# Antibody designs against ribosomal protein L29

The target is 50S ribosomal protein L29 from Bacteria candidate phyla.

Target sequence: MFQTDEKYERKLKSLQLELMNLGSLKDKLERQLLYDKLSPGAEKLINIRLVQIRKCYIAKLYQLRDHKDGKTTD

Starting antibody Fv, numbered sequentially along each chain: VH: EVQLVESGGGLVQPGGSLRLSCAASGYTINSLVIHWVRQAPGKGLEWVGMITPVKGTTRFNPNFKDRFTISADTSKNTAYLQMNSLRAEDTAVYYCATFQGGGLFLGYWGQGTLVTVSS VL: DIQMTQSPSSLSASVGDRVTITCKSSQSISDSLEGPLGLAWYQQKPGKAPKLLIYWILILQSGVPSRFSGSGSGTDFTLTISSLQPEDFATYYCQQGGPFSATFGQGTKVEIK

Here is the predicted structure of the unmutated complex.
Amino acid sequence: MFQTDEKYERKLKSLQLELMNLGSLKDKLERQLLYDKLSPGAEKLINIRLVQIRKCYIAKLYQLRDHKDGKTTD
Amino acid sequence: EVQLVESGGGLVQPGGSLRLSCAASGYTINSLVIHWVRQAPGKGLEWVGMITPVKGTTRFNPNFKDRFTISADTSKNTAYLQMNSLRAEDTAVYYCATFQGGGLFLGYWGQGTLVTVSS
Amino acid sequence: DIQMTQSPSSLSASVGDRVTITCKSSQSISDSLEGPLGLAWYQQKPGKAPKLLIYWILILQSGVPSRFSGSGSGTDFTLTISSLQPEDFATYYCQQGGPFSATFGQGTKVEIK
């Protein structure tokens, strides 16, 4: 019972931290696209990186929801 | 409290021109990205285009075939939609909107201004 | 050129019903180099501007009741209202876009049965 609560909270905090870090990086790159004067090459590199970051971000959003709903594997 | 207020709508004849304004308050327009979205009576939302005023970058829905332009005047904290060669199908409520939160999604909207194109 | 297709175009439901609205994108939102950054859902009542409900597929906007939820991946997305309330009768739009574009679905009108 208490061990289960500690495992739940530890994984919850890990998912939240990973999501925060991915979100900060995503936001930084998106802001560069919106507000910075960029060469076409730099824009392309940022967009390539955003594809992978977006995949990871969405995956973490689902992992967080599943964990809160109790759908993650025991 | 960010607010957007559209103005400049009215009745215009086919082939005419009209300029809509989107006045921003609460933020400098240079810190916003302004989108224009329209809605014909009884129809859905249609994206018109956008401007990033600090860069002057604009993008448009290709359906408008260069009839519309978007600009901004930072001294008046206002974005503009210039519509030329208007047609009956351009009759719609025109909204301006901007991002809210960390999703680049339109969380702040004006109340809209009606444009009616009729002979 | 990205298109968003919603279904159904309209539905009738009773207070307390579970309602599901579907949105299909012509391109995957997570795999495009120049594609959208995610998917949003908006609610619009007659005579009013649209109101953002959900962004990034599943994140509720502040102040939105928890009976609203979003799901989906790739090209297929859903908005679910778990127990319909009288104030939920409205038209709902999905939207994808990036920093420089937005594309809306055609809308789904939710009416009282």
């Amino acid at each position: 019972m208490f061990q289960t609560d500690e495992k739940y909270e530890r994984k919850l905090k890990s998912l939240q931290l990973e999501l925060m870090n991915l979100g900060s990086l995503k936001d930084k790159l998106e802001r560069q696209l919106l507000y910075d004067k960029l060469s076409p090459g730099a824009e392309k590199l940022i967009n390539i990186r955003l594809v992978q970051i977006r995949k990871c971000y969405i995956a973490k959003l689902y992992q967080l929801r599943d964990h809160k709903d109790g759908k993650t594997t025991d | 409290e960010v607010q957007l207020v559209e103005s400049g709508g009215g009745l215009v004849q086919p082939g005419g021109s009209l300029r809509l304004s989107c006045a921003a308050s609460g933020y400098t327009i240079n810190s916003l990205v302004i989108h224009w979205v329209r809605q014909a009576p009884g129809k859905g939302l249609e994206w018109v285009g956008m401007i990033t005023p600090v860069k002057g970058t604009t993008r448009f829905n290709p359906n408008f075939k260069d009839r519309f332009t978007i600009s901004a005047d930072t001294s008046k904290n206002t974005a503009y939609l210039q519509m030329n060669s208007l047609r009956a199908e351009d009759t719609a409520v025109y909204y301006c909107a901007t991002f809210q939160g960390g999703g680049l999604f339109l969380g702040y909207w004006g109340q809209g201004t009606l444009v009616t194109v009729s002979s | 050129d990205i298109q968003m297709t919603q279904s159904p175009s309209s539905l009738s439901a009773s207070v307390g019903d579970r309602v599901t609205i579907t949105c299909k994108s012509s391109q995957s939102i997570s795999d495009s180099l120049e594609g959208p950054l995610g998917l949003a859902w908006y609610q619009q009542k007659p005579g009013k501007a649209p109101k953002l409900l959900i962004y990034w597929i599943l994140i509720l906007q502040s102040g939105v009741p928890s009976r609203f939820s979003g799901s989906g991946s790739g090209t297929d997305f859903t908005l679910t209202i778990s127990s319909l309330q009288p104030e939920d009768f409205a038209t709902y739009y999905c939207q994808q876009g990036g920093p420089f574009s937005a594309t809306f679905g055609q809308g789904t009108k939710v009416e009282i049965k």

All structures here are predicted, and every effect is computed at the binding interface rather than measured.

## The CDR-H3 and CDR-L1 loops

Problem: What do heavy G102R and light L37F do to the starting design?

Solution: The pair is computed to be favorable and becomes the template. Heavy Gly102 only grazes the target, whereas arginine reaches target Met20 and hydrogen-bonds to Ser24. Light Leu37 rests on target Arg54, while phenylalanine also covers Gly23, Lys26, Ile53 and Tyr57. Either added surface could explain the gain.

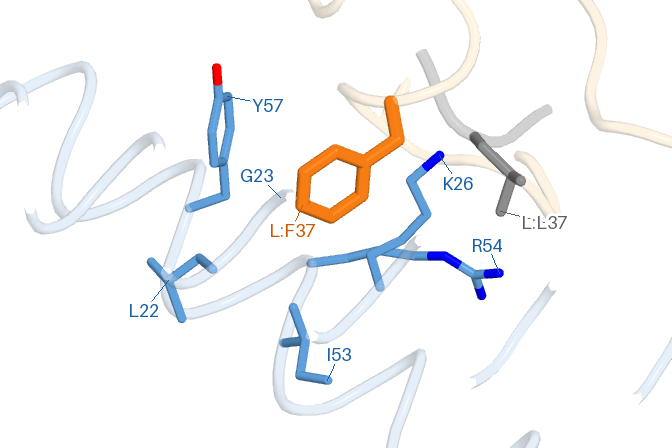
Light L37F near target Lys26, Arg54 and Tyr57, with the old side chain gray, the new one orange and the target blue. In every panel, a dashed line is a polar contact in that particular model; the text follows the consensus of the predictions, so the two can differ.

Problem: How does the template respond to heavy V33S, heavy R102D and light F37L?

Solution: Together they are computed to be favorable, and all carry forward. In CDR-H1, heavy Ser33 trades valine's packing on target Leu34 and Tyr35 for a hydrogen bond to Tyr35. Heavy Asp102 gives up arginine's contacts and sits near the like-charged target Asp27, while light Leu37 holds only target Lys26 and Tyr57. The new hydrogen bond may outweigh these apparent costs.

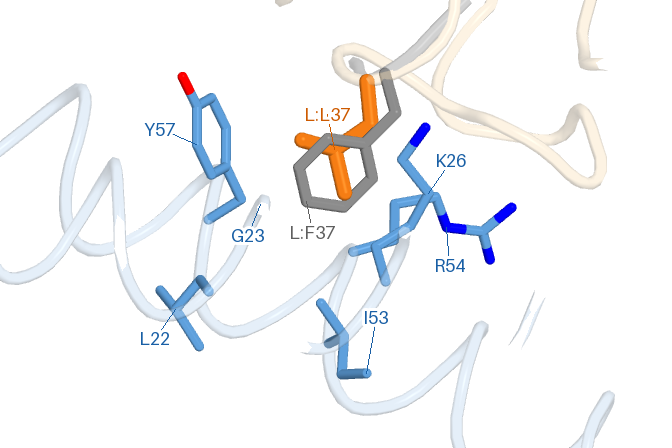
Light F37L near target Lys26, Arg54 and Tyr57.

Problem: What follows from heavy N30F with light G35Q and L37Y?

Solution: This design is computed to be strongly unfavorable. Light Tyr37 lies against target Arg54 instead of Lys26 and Tyr57, light Gln35 finds no steady partner, and heavy position 30 still only brushes target Tyr35. The pose shifts and heavy Ser33 loses its hydrogen bond, so the bulkier residues may be unseating the antibody.

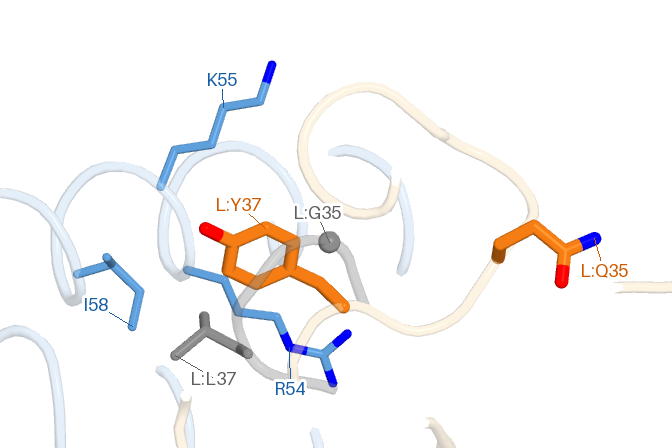
Light L37Y and G35Q near target Arg54, Lys55 and Ile58, with the old binder overlaid on the new pose.

## CDR-L2 and the surrounding loops

Problem: What happens with light Y55E and W56V?

Solution: The computed effect is strongly unfavorable. Light Trp56 spreads across target Met20, Gly23, Lys26 and Asp27 and makes a backbone hydrogen bond to Tyr57; valine merely packs against Tyr57. In the framework, light Glu55 loses tyrosine's faint touch on target Met20. Losing the broad indole ring is the likelier cause.

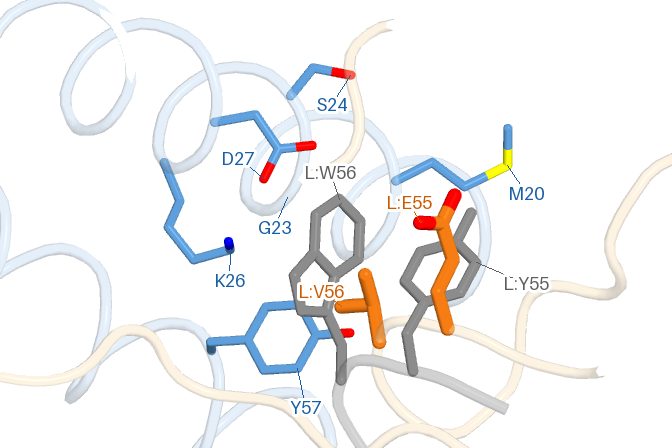
Light W56V and Y55E near target Met20, Lys26, Asp27 and Tyr57.

Problem: How do heavy L104F and light I59Y fare?

Solution: They are computed to be very unfavorable. In CDR-H3, heavy Phe104 meets the same target residues as leucine: Asp27, Glu30, Arg31 and Leu34. Light Tyr59 keeps isoleucine's contact with target Met20, adds Leu19, and hydrogen-bonds to the backbone of Gln16 and Met20. These contacts do not explain the decline.

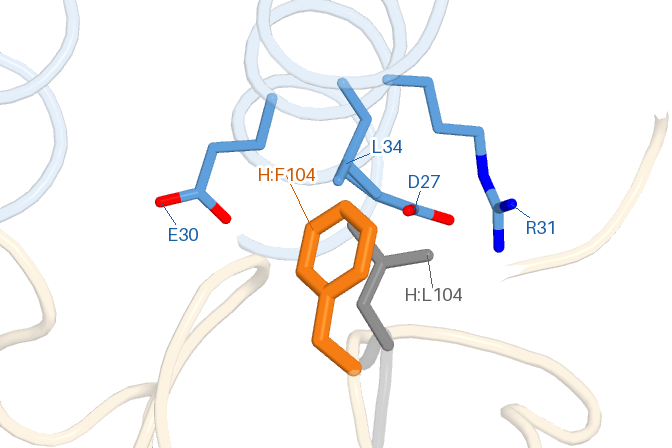
Heavy L104F near target Asp27, Glu30, Arg31 and Leu34.

Problem: What comes of heavy S31N and L32I with light D31N?

Solution: The combination is computed to be unfavorable. Heavy Asn31 turns a faint contact with target Tyr35 into a backbone hydrogen bond, while heavy Ile32 and light Asn31 stay peripheral, like their predecessors. However, the pose moves, and heavy Ser33 and Thr52 release target Tyr35, which may cost more than the new bond supplies.

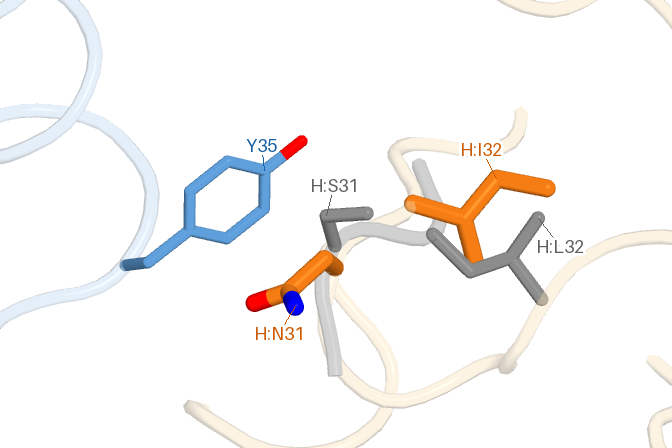
Heavy S31N and L32I near target Tyr35, with the old binder overlaid on the new pose.

Problem: What is the effect of light S30T and L37Q?

Solution: An unfavorable effect is computed. Light Thr30 lacks serine's backbone hydrogen bond to target Arg54, and polar light Gln37 abandons leucine's packing on target Lys26 and Tyr57. The antibody shifts, again breaking heavy Ser33's bond. The vacated patch plausibly prefers a nonpolar partner.

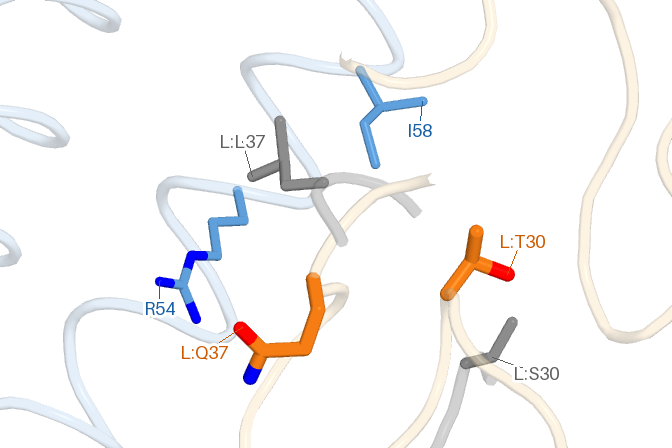
Light L37Q and S30T near target Arg54 and Ile58, with the old binder overlaid on the new pose.

Problem: How does a design with heavy S31G and light W56F compare?

Solution: It is computed to be strongly unfavorable. Heavy position 31 skims target Tyr35 either way. Light Phe56 retains target Gly23 and the backbone bond to Tyr57, but loses tryptophan's reach to Met20, Lys26 and Asp27. As with valine, the side chain appears too small for this surface.

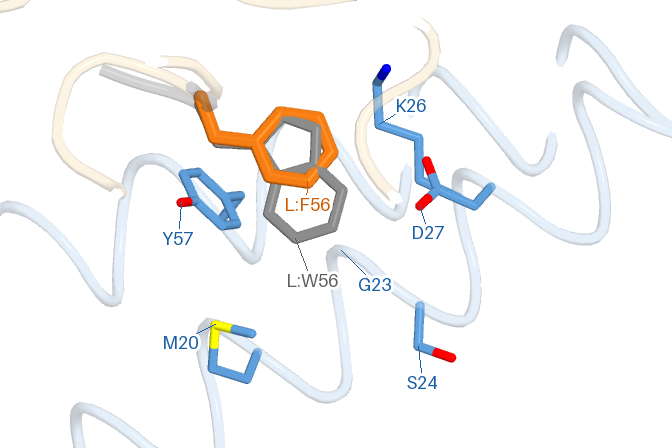
Light W56F near target Met20, Gly23, Lys26 and Tyr57.

## The light-chain loops along the target's helices

Problem: What do light L33G and G38L do in CDR-L1?

Solution: These replacements are computed to be favorable and enter the template. Light position 33 barely meets the target before or after. Light Leu38, where glycine had no steady contact, takes over target Lys26 and Tyr57 from light Leu37. Light Glu34 gains a backbone hydrogen bond to target Arg54, and light Pro36 gains packing on target Lys55. Moving the glycine may let the loop settle more closely.

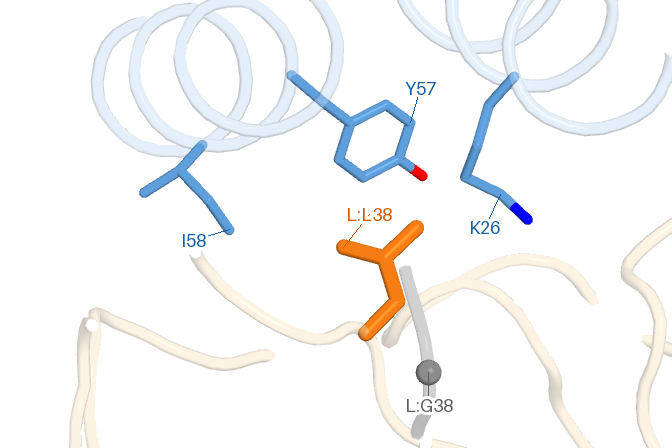
Light G38L near target Lys26, Tyr57 and Ile58.

Problem: What results from heavy S31N and S33V?

Solution: The result is computed to be strongly unfavorable. Heavy Asn31, like serine, hardly touches target Tyr35. Heavy Val33 packs on target Leu34 and Tyr35, replacing serine's side-chain and backbone hydrogen bonds to Tyr35. The pose changes, and CDR-H3 loses backbone bonds to target Asp27 and Arg31, suggesting that serine helps position the heavy chain.

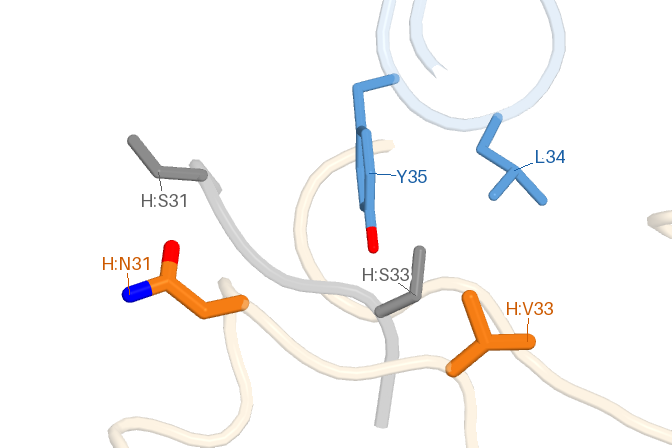
Heavy S33V and S31N near target Leu34 and Tyr35.

Problem: How do light I57T and L58T perform in CDR-L2?

Solution: Both together are computed to be unfavorable. Light Thr57 keeps isoleucine's contact with target Leu61, but light Thr58 only grazes it, where leucine packed. CDR-L1 also loses contacts with target Arg54 and Lys55. Small polar side chains probably cover this hydrophobic spot less well.

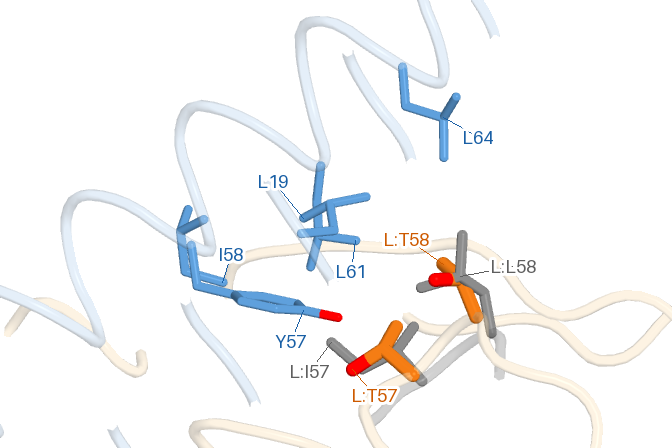
Light L58T and I57T near target Tyr57, Leu61 and Leu64.

## The heavy-chain loops and their light-chain partners

Problem: What happens with heavy S33F and light W56H?

Solution: This pairing is computed to be very unfavorable. No reliable pose emerges, so the new contacts are unknown. Phenylalanine lacks the hydroxyl that heavy Ser33 offers target Tyr35, and histidine is smaller and more polar than light Trp56. Either change could be responsible.

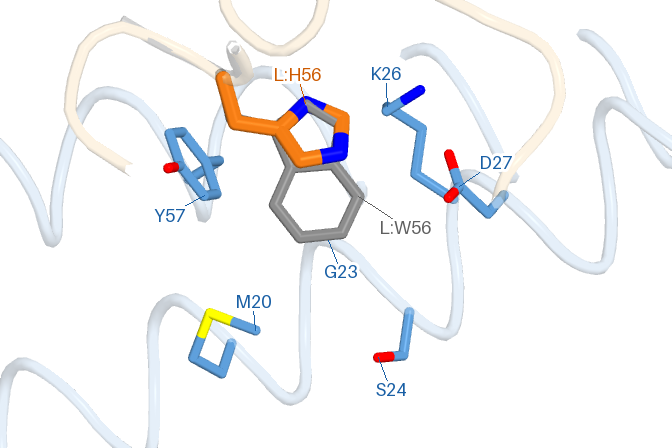
Light W56H, placed on the template's pose, near target Met20, Lys26 and Tyr57.

Problem: What do heavy S31N and D102R bring?

Solution: They bring a change computed to be strongly unfavorable. Heavy Arg102 replaces the like-charge pairing with a salt bridge to target Asp27, and heavy Asn31 gains a backbone bond to target Tyr35. Yet heavy Val54 leaves target Tyr35, and CDR-L1 loses its Arg54 bond and Lys55 packing on the target. Those distant losses may outweigh the local gains.

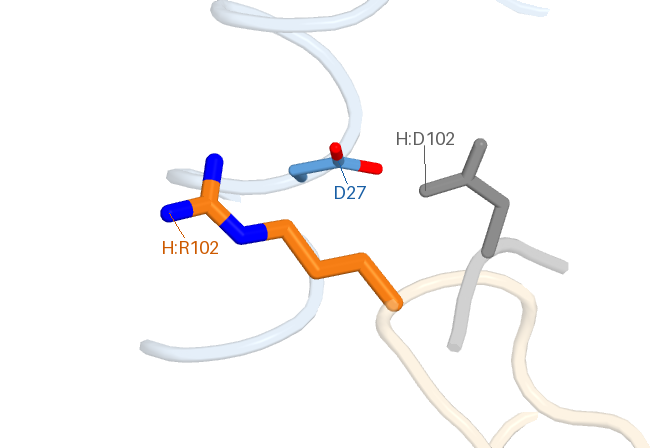
Heavy D102R near target Asp27, with the old binder overlaid on the new pose.

Problem: How do heavy S33V, heavy D102R and light S30T compare with the template?

Solution: The trio is computed to be unfavorable. Heavy Val33 again exchanges hydrogen bonds for packing, and heavy Phe99 loses target Leu34. Heavy Arg102 now rests on target Met20 without a salt bridge, while light position 30 still has no steady contact. Serine's lost bonds to target Tyr35 are a plausible cause.

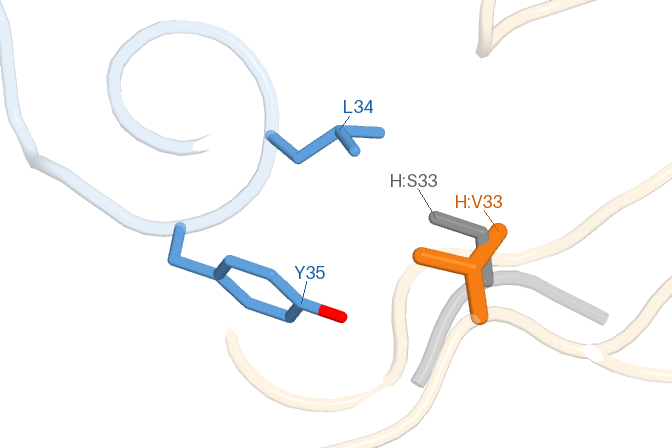
Heavy S33V near target Leu34 and Tyr35.

Problem: What follows from heavy V54F in CDR-H2 and light E34Y?

Solution: The computed outcome is strongly unfavorable. Heavy Phe54 only brushes target Tyr35, where valine packed, and light Tyr34 loses the backbone bond to target Arg54. The pose shifts, breaking heavy Ser33's bonds to target Tyr35 and heavy Lys55's bond to target Asp36. One or both rings may fit poorly.

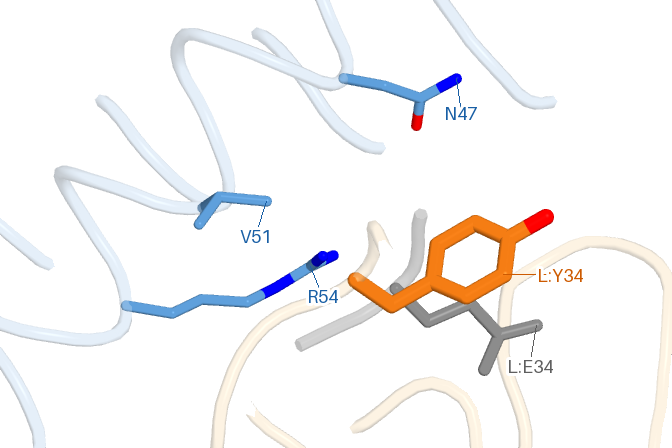
Light E34Y near target Asn47, Val51 and Arg54.

## The whole interface

The best design carries heavy V33S and G102D with light L33G and G38L. It is computed to be far more favorable than the start, with a confidently predicted interface.

Its sequence: VH: EVQLVESGGGLVQPGGSLRLSCAASGYTINSLSIHWVRQAPGKGLEWVGMITPVKGTTRFNPNFKDRFTISADTSKNTAYLQMNSLRAEDTAVYYCATFQGDGLFLGYWGQGTLVTVSS VL: DIQMTQSPSSLSASVGDRVTITCKSSQSISDSGEGPLLLAWYQQKPGKAPKLLIYWILILQSGVPSRFSGSGSGTDFTLTISSLQPEDFATYYCQQGGPFSATFGQGTKVEIK

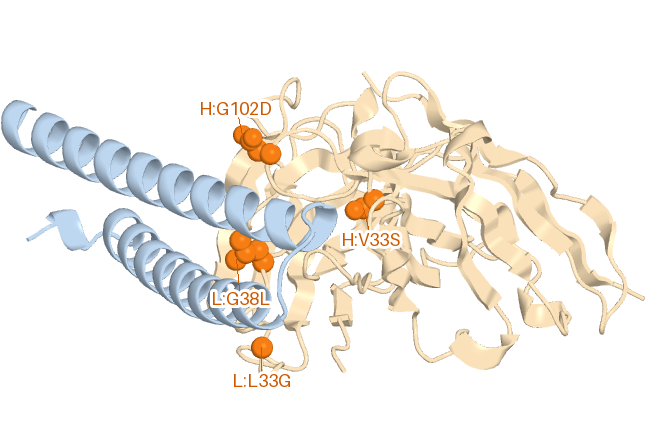
The final complex, with the target pale blue, the binder pale orange and side chains that differ from the start as orange spheres.

Replacements always come in groups, so individual preferences remain inferences. Around target Leu34 and Tyr35, the predictions favor a small hydrogen-bonding serine at heavy 33 and compact valine at heavy 54, supported by heavy Lys55, heavy Phe99 and light Phe100. Along target Asp27 to Arg31, they favor CDR-H3 backbone hydrogen bonds and leucine at heavy 104.

Across target Met20, Lys26 and Tyr57, the predictions favor broad tryptophan at light 56 and nonpolar leucine at light 38. Target Leu61 suits aliphatic residues at light 57 and 58, while the backbone of light Glu34 holds target Arg54.

The predictions argue against shrinking light Trp56, making those aliphatic contacts polar, or enlarging heavy 33 or 54. They also caution against trading contacts elsewhere for one appealing bond, such as a salt bridge from heavy 102.